Editing a nanobody against a UBN2_2 domain-containing protein

The starting design is a nanobody modelled against a UBN2_2 domain-containing protein from Rosoideae. It sits with both its CDRs and its framework against the target's helices and N-terminal loop.

Target sequence: MNMAFGVNQIATLHGSNFKKWKQDLELCLGMADYDHVLKENPPAALTETSSKSEKSAFKSWHKNNRMSLMIMKRSMSEAVRGGIPESEFAREYLGFIEERFKLSDKAEVGNLLNKLIPMKFDGVGSIREYIMKGIDVAAKLKNLNIPIDDALIVHLVLNSLPDQYSQI

Starting nanobody: EVQVVESGGGLVQPGGSLRLSCAASGFTLFGSSMRMGWYRQAPGNQHERVAIIKSNGITRYPDSVKGRFTISRDNAKNTGYLQMNSLKSEDTAVYYCAALDFSSGFTFYWGQGTQVTVSS

Backbone model:
């Protein structure tokens, strides 16, 4: 029985979804066989001695590069797009987008840490639910691709518990 | 309404086989501007492209599944398939069907996924 239904699409890039947007973009570009322009340098400039194969590869690479740029720009609001330096190369343009959104991720990491670090279990409600809340915040930090040591996360959650739980 | 729905996942022993199905509605999955494929994601990992079939019938696979996985299509049923043979524990993941429309809209869709678990 097929009860599930739905379609996911590349969401428009905004200040809080860069990691998800990039993952979806890379899936799309991989499906199109365009993702190599994000990984490889452009082919060498053509010369009078370039083979037919070299000319074809050069044209294909640059076509794929232009298409990748168009896909990225279409997935961005006008406001976000206007804040990104122009480039003729998809790899460089993606780098500018990444740089633009590092500050937004840093601010969100700060907000999540400000939530996590002072957490204390006050004895009201389920200890299990409290621990899961801390784990959820920690998972959000890892999703922002910020290097947070798993051992640090464990220590922060354990230190937030009342002393009667300190041996666990 | 546009839909892409995966099915056929489940629990299987190592060395076993599964056949996944991808049913599309609201658009033609294998039209001349269309490309279809399969991706997978294990917990904590990035998505991995495991199969692509182009409108002209050309298929591509990464080395991790080449020779074991086969993508195919049934245009009359508007359905794509992934035949997975010689399954390994490393193949455990959620498998997603994806469709790309190359027309001027350049639309990329993918479904909710189907769980495949390879375990003794």
């Amino acid at each position: 029985m097929n009860m599930a239904f739905g379609v996911n699409q590349i969401a428009t890039l905004h200040g809080s979804n860069f990691k998800k947007w990039k993952q979806d973009l890379e899936l799309c570009l991989g499906m199109a066989d365009y993702d190599h322009v994000l990984k490889e340098n452009p082919p060498a400039a053509l010369t009078e001695t370039s083979s037919k194969s070299e000319k074809s590869a050069f044209k294909s690479w640059h076509k794929n590069n232009r298409m990748s740029l168009m896909i990225m720009k279409r997935s961005m609001s006008e406001a976000v797009r206007g804040g990104i330096p122009e480039s003729e190369f998809a790899r460089e343009y993606l780098g500018f987008i990444e740089e633009r959104f590092k500050l937004s991720d840093k601010a969100e990491v700060g907000n999540l840490l400000n939530k996590l670090i002072p957490m204390k279990f006050d004895g009201v409600g389920s200890i299990r639910e409290y621990i899961m809340k801390g784990i959820d915040v920690a998972a959000k930090l890892k999703n922002l691709n910020i290097p947070i040591d798993d051992a640090l996360i464990v220590h922060l959650v354990l230190n937030s518990l009342p002393d009667q739980y300190s041996q666990i | 309404e546009v839909q892409v729905v995966e099915s056929g996942g489940g629990l299987v022993q190592p060395g076993g086989s599964l056949r996944l199905s991808c049913a599309a509605s609201g658009f033609t999955l294998f039209g001349s501007s269309m490309r279809m494929g399969w991706y997978r994601q294990a917990p904590g990992n990035q998505h991995e492209r495991v199969a692509i079939i182009k409108s002209n019938g050309i298929t591509r696979y990464p080395d991790s599944v080449k020779g074991r996985f086969t993508i195919s299509r049934d245009n009359a049923k508007n359905t794509g398939y992934l035949q997975m043979n010689s399954l390994k524990s490393e193949d455990t993941a959620v498998y997603y069907c994806a469709a790309l429309d190359f027309s001027s809209g350049f639309t990329f869709y993918w479904g909710q996924g189907t769980q495949v678990t390879v375990s003794s």

Numbering is sequential along each chain. Binder residues Tyr39, Ile52, Leu100 and Phe108 gather around target Met31, while binder Arg35 and Arg60 form salt bridges with target Asp33. Every structure and outcome here comes from computation, and none from an experiment. Each candidate is built on the best design so far, called the current lead, and all edits are in the binder.

Candidate 1 has tryptophan in place of Ile52, valine in place of both Phe102 and Phe106, and asparagine in place of Phe108. The old residues cover a largely hydrophobic patch that includes target Leu27, Met31, Ala32 and Ile71. The prediction is a large impairment, with no reliable placement on the target. Losing three aromatic rings plausibly costs packing, though no single edit can be blamed.

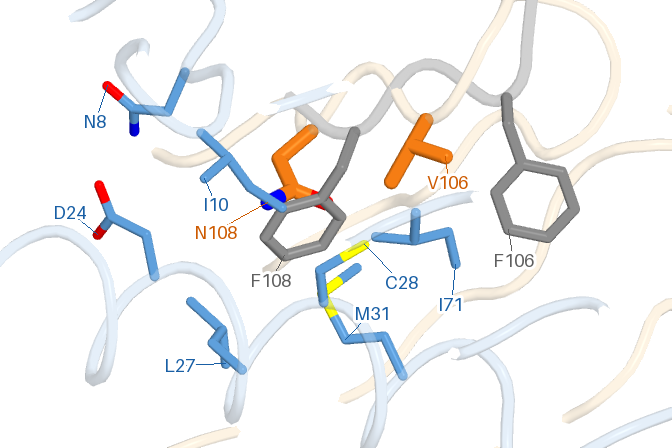
Asparagine in place of Phe108 and valine in place of Phe106 (old side chains gray, new orange), with target Leu27, Met31 and Ile71 in blue. Each close-up shows one of several predicted models, with close polar atoms joined by dashes; only those that persist from model to model count as bonds in the text.

Candidate 2 has glycine in place of both Ser32 and Ser33, proline in place of Met34, and tyrosine in place of Lys54. The first three have no steady contacts, and Lys54 only grazes target Asp33. Predicted binding is greatly diminished, and the pose is uncertain. Contacts explain little, but glycine and proline may disturb the shape of CDR1.

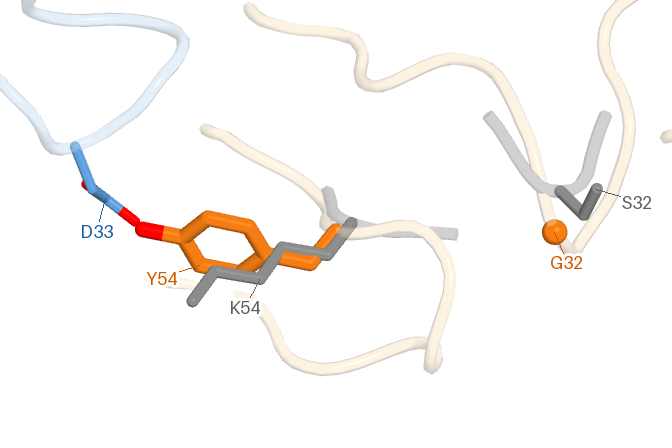
Tyrosine in place of Lys54 and glycine in place of Ser32, with target Asp33.

Candidate 3 has tyrosine in place of Leu100, which rests against target Met31 and Ala32. Against the current lead, it is predicted to be a far poorer binder. No dependable complex emerges, perhaps because the rigid ring is too large for this spot.

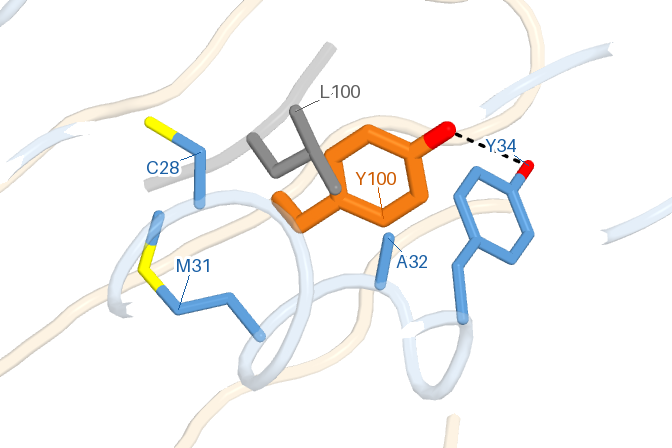
Tyrosine in place of Leu100, with target Cys28, Met31, Ala32 and Tyr34.

Candidate 4 has isoleucine in place of Arg35 and tyrosine in place of Phe106. Besides its salt bridge, Arg35 hydrogen-bonds to the backbone of target Met31 and Ala32, while Phe106 meets target Tyr34, Met67, Ile71 and Arg74. Estimated affinity is higher, and this becomes the current lead. Ile35 lies against target Met31 and Ala32, and Tyr106 against target Cys28 and Ile71. Binder Ile52 and Lys54 close in on target Asp33, while Phe108 leaves target Leu27 and Met31. Isoleucine may suit its nonpolar neighbours, but neither edit is isolated.

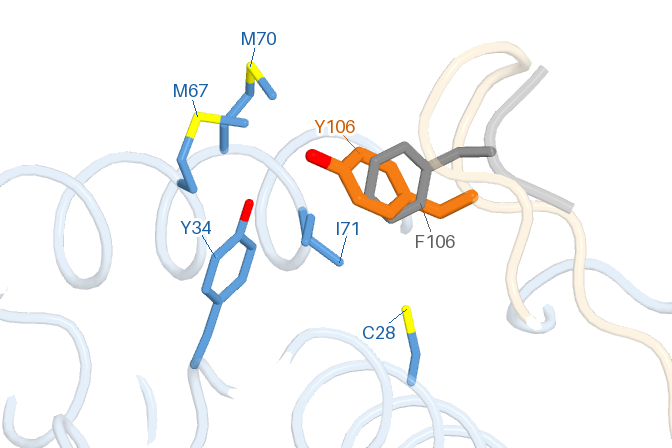
Tyrosine in place of Phe106, with target Cys28, Tyr34 and Ile71.

Candidate 5 has isoleucine in place of Leu100, which now touches target Cys28, Met31 and Ala32. Binding is predicted to weaken sharply, and the binder finds no settled position. The two side chains are isomers, so shape is the likely issue: isoleucine branches closer to the backbone.

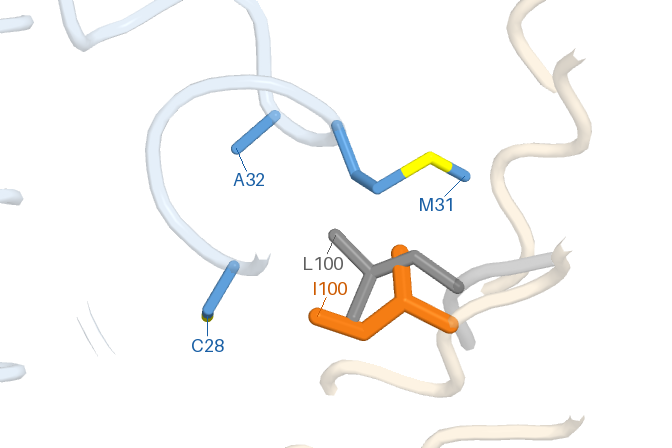
Isoleucine in place of Leu100, with target Cys28, Met31 and Ala32.

Candidate 6 has aspartate in place of Gly105 and glutamine in place of Phe108. Gly105 skims target Gln9 and Arg74, and Phe108 contacts target Met3, Asn8, Gln9 and Ile10. The pair is expected to weaken binding. Asp105 gains a salt bridge with target Arg74, but Gln108 keeps only target Asn8 as a partner. The lost packing may outweigh the new charge pair here.

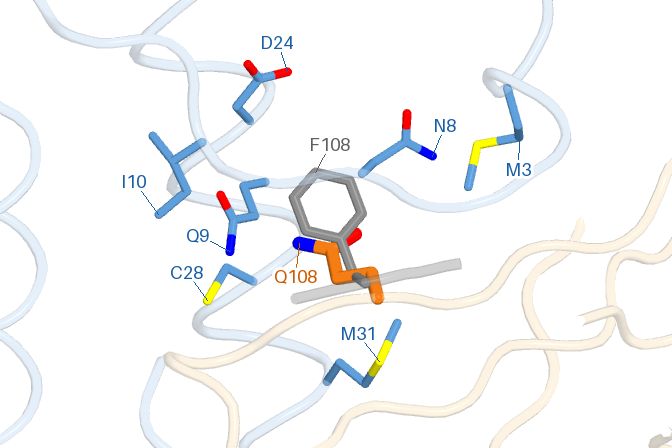
Glutamine in place of Phe108, with target Met3, Asn8, Gln9 and Ile10.

Candidate 7 has isoleucine in place of Leu100, beside target Met31, and phenylalanine in place of Tyr106, beside target Cys28 and Ile71. The forecast is severe impairment, without a trustworthy pose. Ile100 alone does similar damage, so this says little about the tyrosine's hydroxyl.

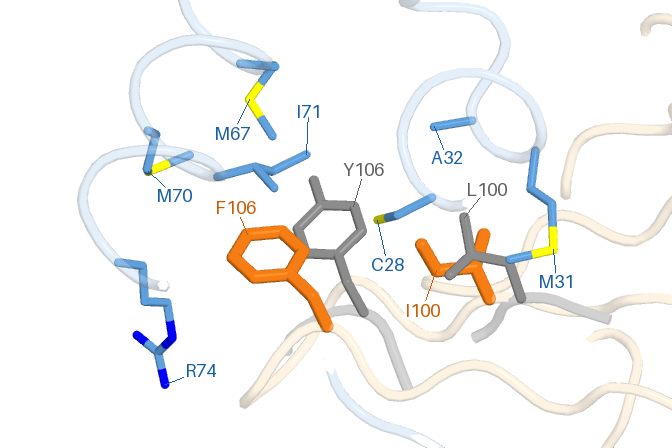
Phenylalanine in place of Tyr106 and isoleucine in place of Leu100, with target Cys28, Met31 and Ile71.

Candidate 8 has serine in place of Leu100, tryptophan in place of Tyr106, leucine in place of Phe108, and threonine in place of Tyr109. The first two old residues touch the target's helices, and the others its N-terminal loop. Computed binding is much diminished, and the new contacts cannot be read reliably. Disturbing both surfaces probably removes too much hydrophobic fit.

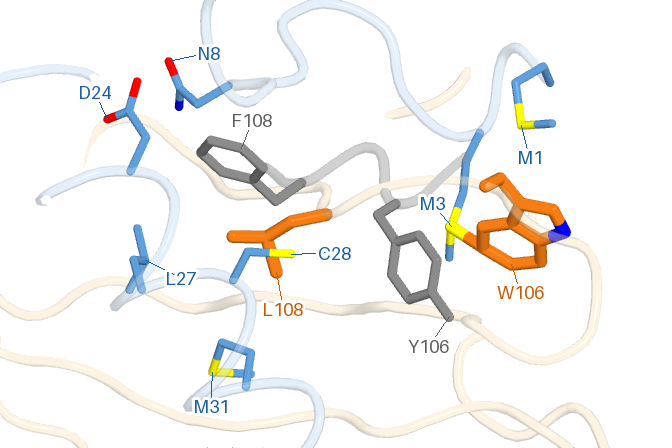
Leucine in place of Phe108 and tryptophan in place of Tyr106, with target Met3, Asn8 and Cys28.

Candidate 9 has leucine in place of Ile35, which sits on target Met31 and Ala32. It is predicted to be a much poorer binder than the current lead. Its placement is unresolved, so a preference for branching near the backbone here is only a guess.

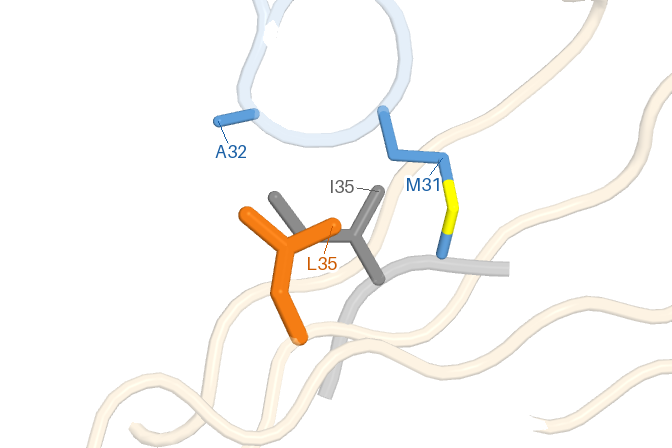
Leucine in place of Ile35, with target Met31 and Ala32.

Candidate 10 has histidine in place of Thr107, which hydrogen-bonds to target Gln9. Its affinity is estimated to be far below the current lead's, with no clear docking arrangement. The bulkier ring probably cannot reproduce the geometry of threonine's bond.

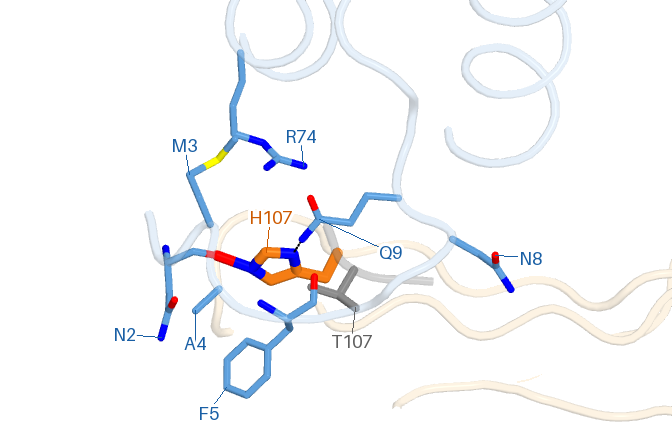
Histidine in place of Thr107, with target Asn8, Gln9 and Arg74.

Candidate 11 has valine in place of Ile35, isoleucine in place of Met36, glycine in place of Ser104, and serine in place of Tyr106. Ile35 covers target Met31 and Ala32, Tyr106 covers target Cys28 and Ile71, and the other two make only marginal contact. Modelled binding weakens greatly, leaving the pose in doubt. Losing the tyrosine ring is one plausible cause among several.

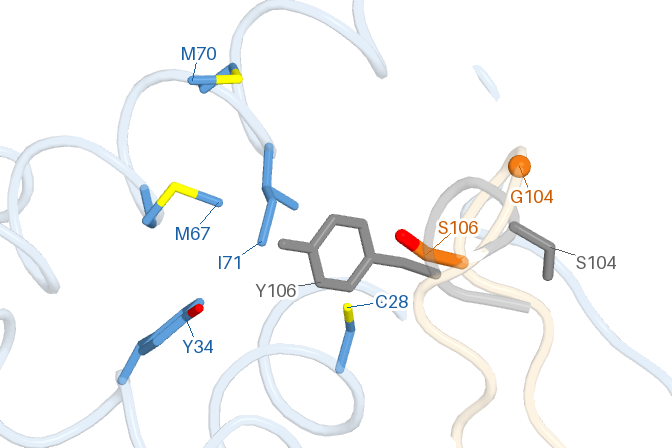
Serine in place of Tyr106 and glycine in place of Ser104, with target Cys28, Tyr34 and Ile71.

Candidate 12 has tyrosine in place of both Lys54, now salt-bridged to target Asp33, and Phe108, which lies along the target's N-terminal loop. The edits are expected to weaken binding severely. The binder moves, putting Tyr54 against target Asn41, Pro42 and Phe89, and Tyr108 against target Gly95, Phe96 and Glu99. The lost charge pair or the added hydroxyl at 108 could disfavor the original site.

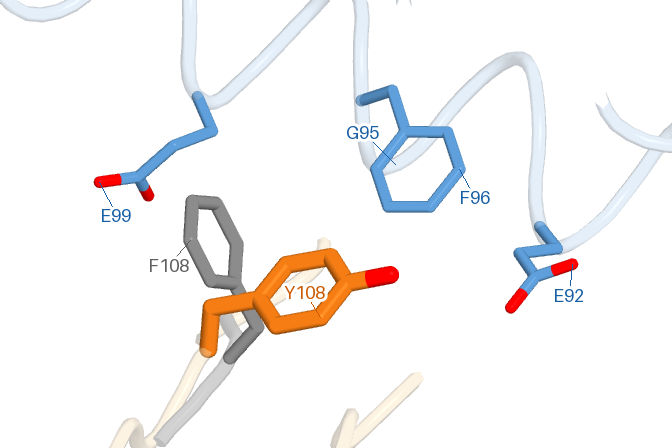
Tyrosine in place of Phe108, with target Gly95, Phe96 and Glu99.

Candidate 13 has arginine in place of Ser104, alanine in place of Gly105, aspartate in place of Tyr106, and phenylalanine in place of Tyr109. Ser104 and Gly105 brush target Gln9, Tyr106 meets target Cys28 and Ile71, and Tyr109 meets target Val7. The prediction is major impairment, with no convincing complex. A charge at 106 probably suits that nonpolar patch badly, though the other edits may contribute.

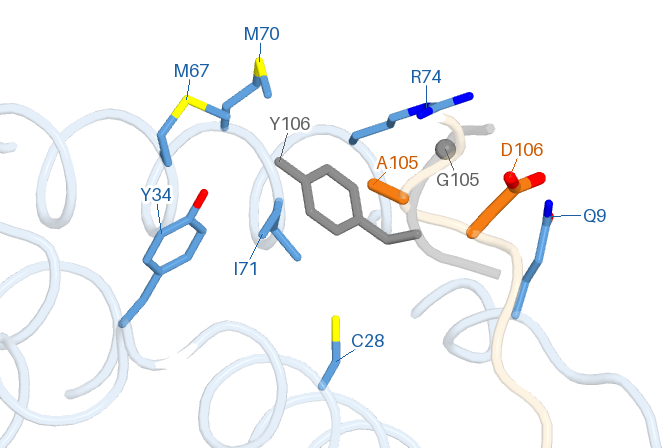
Aspartate in place of Tyr106 and alanine in place of Gly105, with target Cys28, Ile71 and Arg74.

Candidate 14 has only glutamine in place of Phe108, the ring against target Met3 and Asn8 through Ile10. Predicted binding is heavily diminished, and the binder's position is unclear. Candidate 6 fares less badly, which suggests that its Asp105 salt bridge partly compensates for the missing ring.

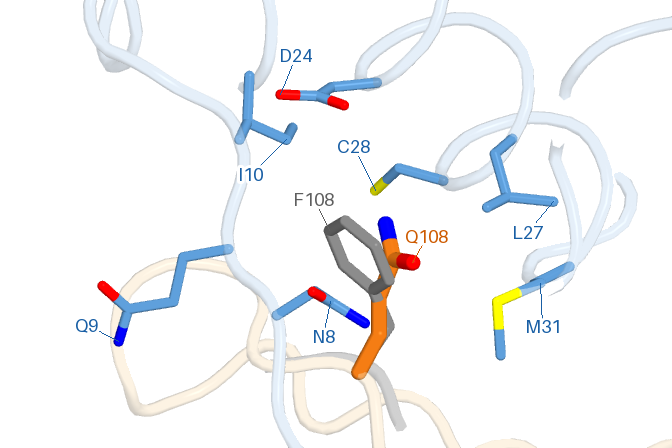
Glutamine in place of Phe108, with target Asn8, Gln9 and Ile10.

Candidate 15 has threonine in place of Ile35, alanine in place of Met36, aspartate in place of Gly105, and glutamine in place of Phe108. Ile35 touches target Met31 and Ala32, Met36 and Gly105 hardly reach the target, and Phe108 lines its N-terminal loop. This is predicted to be a better binder and becomes the current lead. Thr35 touches target Met31, Asp105 pairs with target Arg74, and Gln108 meets target Cys28 while keeping the backbone hydrogen bond to target Asn8. Only the edits at 35 and 36 separate this from candidate 6, so together they make the difference. Their contacts do not show why, although smaller side chains might let CDR3 settle better.

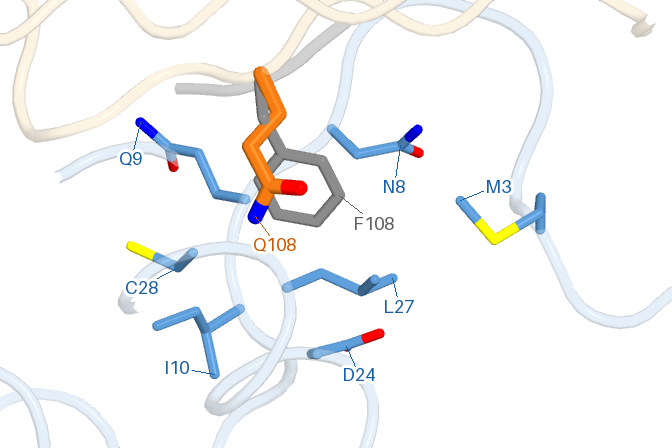
Glutamine in place of Phe108, with target Met3, Asn8 and Cys28.

Candidate 16 has isoleucine in place of Leu100, which in this lead contacts target Met31 and Ala32. Estimated affinity is lower than the current lead's. Ile100 touches target Cys28 and Met31, and binder Phe102 and Tyr106 both lose target Tyr34. The altered branching seems to shift neighbouring parts of CDR3.

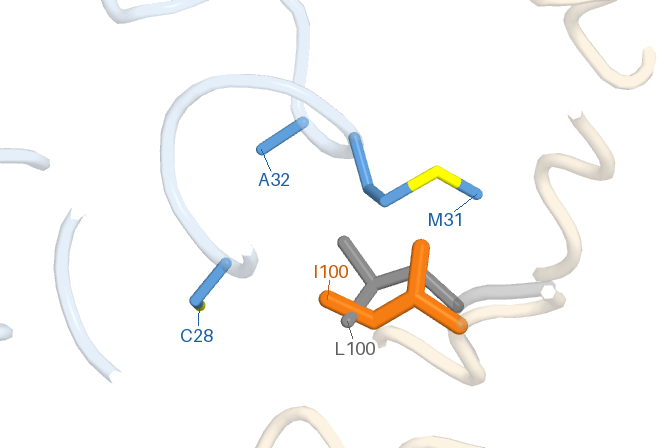
Isoleucine in place of Leu100, with target Cys28, Met31 and Ala32.

Candidate 17 has tyrosine in place of Ala99, which only grazes target Met31. Binding is predicted to strengthen, and the edit is kept. Tyr99 still scarcely reaches the target. Binder Tyr106 gains target Ala32, while Thr35 loses target Met31, Phe102 loses target Tyr34, and Tyr39 loses its hydrogen bond to target Leu27. These changes do not explain the gain, which may come indirectly from support of the loop.

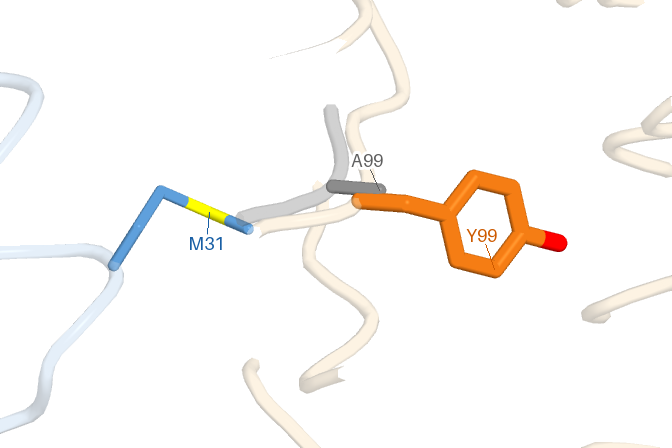
Tyrosine in place of Ala99, with target Met31.

The best design overall is candidate 17, carrying Thr35, Ala36, Tyr99, Asp105, Tyr106 and Gln108. It is predicted to bind far better than the start, with moderate confidence in the modelled interface.

Final nanobody: EVQVVESGGGLVQPGGSLRLSCAASGFTLFGSSMTAGWYRQAPGNQHERVAIIKSNGITRYPDSVKGRFTISRDNAKNTGYLQMNSLKSEDTAVYYCAYLDFSSDYTQYWGQGTQVTVSS

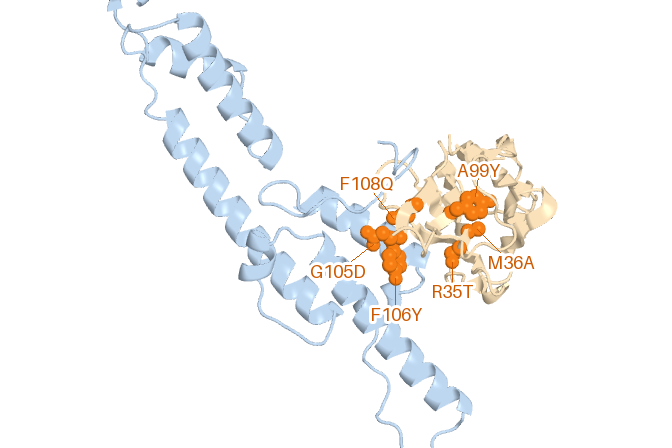
The final complex, with the target pale blue, the binder pale orange, and side chains that differ from the start as orange spheres.

The predictions favor a binder that covers target Leu27, Cys28, Met31 and Ala32 with well-fitted nonpolar surface. Binder Tyr39, Leu100, Phe102 and Tyr106 supply much of it. Leucine is preferred over everything tried at 100, and every lead has phenylalanine or tyrosine at 106. Around that patch, the models favor complementary charges: binder Arg49, Lys54 and Arg60 against target Asp33, and binder Asp105 against target Arg74. The target's N-terminal loop is held by the small polar Thr107, backbone hydrogen bonds from Gln108 and Trp110, and aromatic packing from Tyr96, Tyr109 and Trp110.

The predictions argue against leucine at 35, histidine at 107, and combinations that strip rings from CDR3 or load CDR1 with glycine and proline. Glutamine at 108 is disfavored alone, and comes out ahead only in the company of Asp105, Thr35 and Ala36.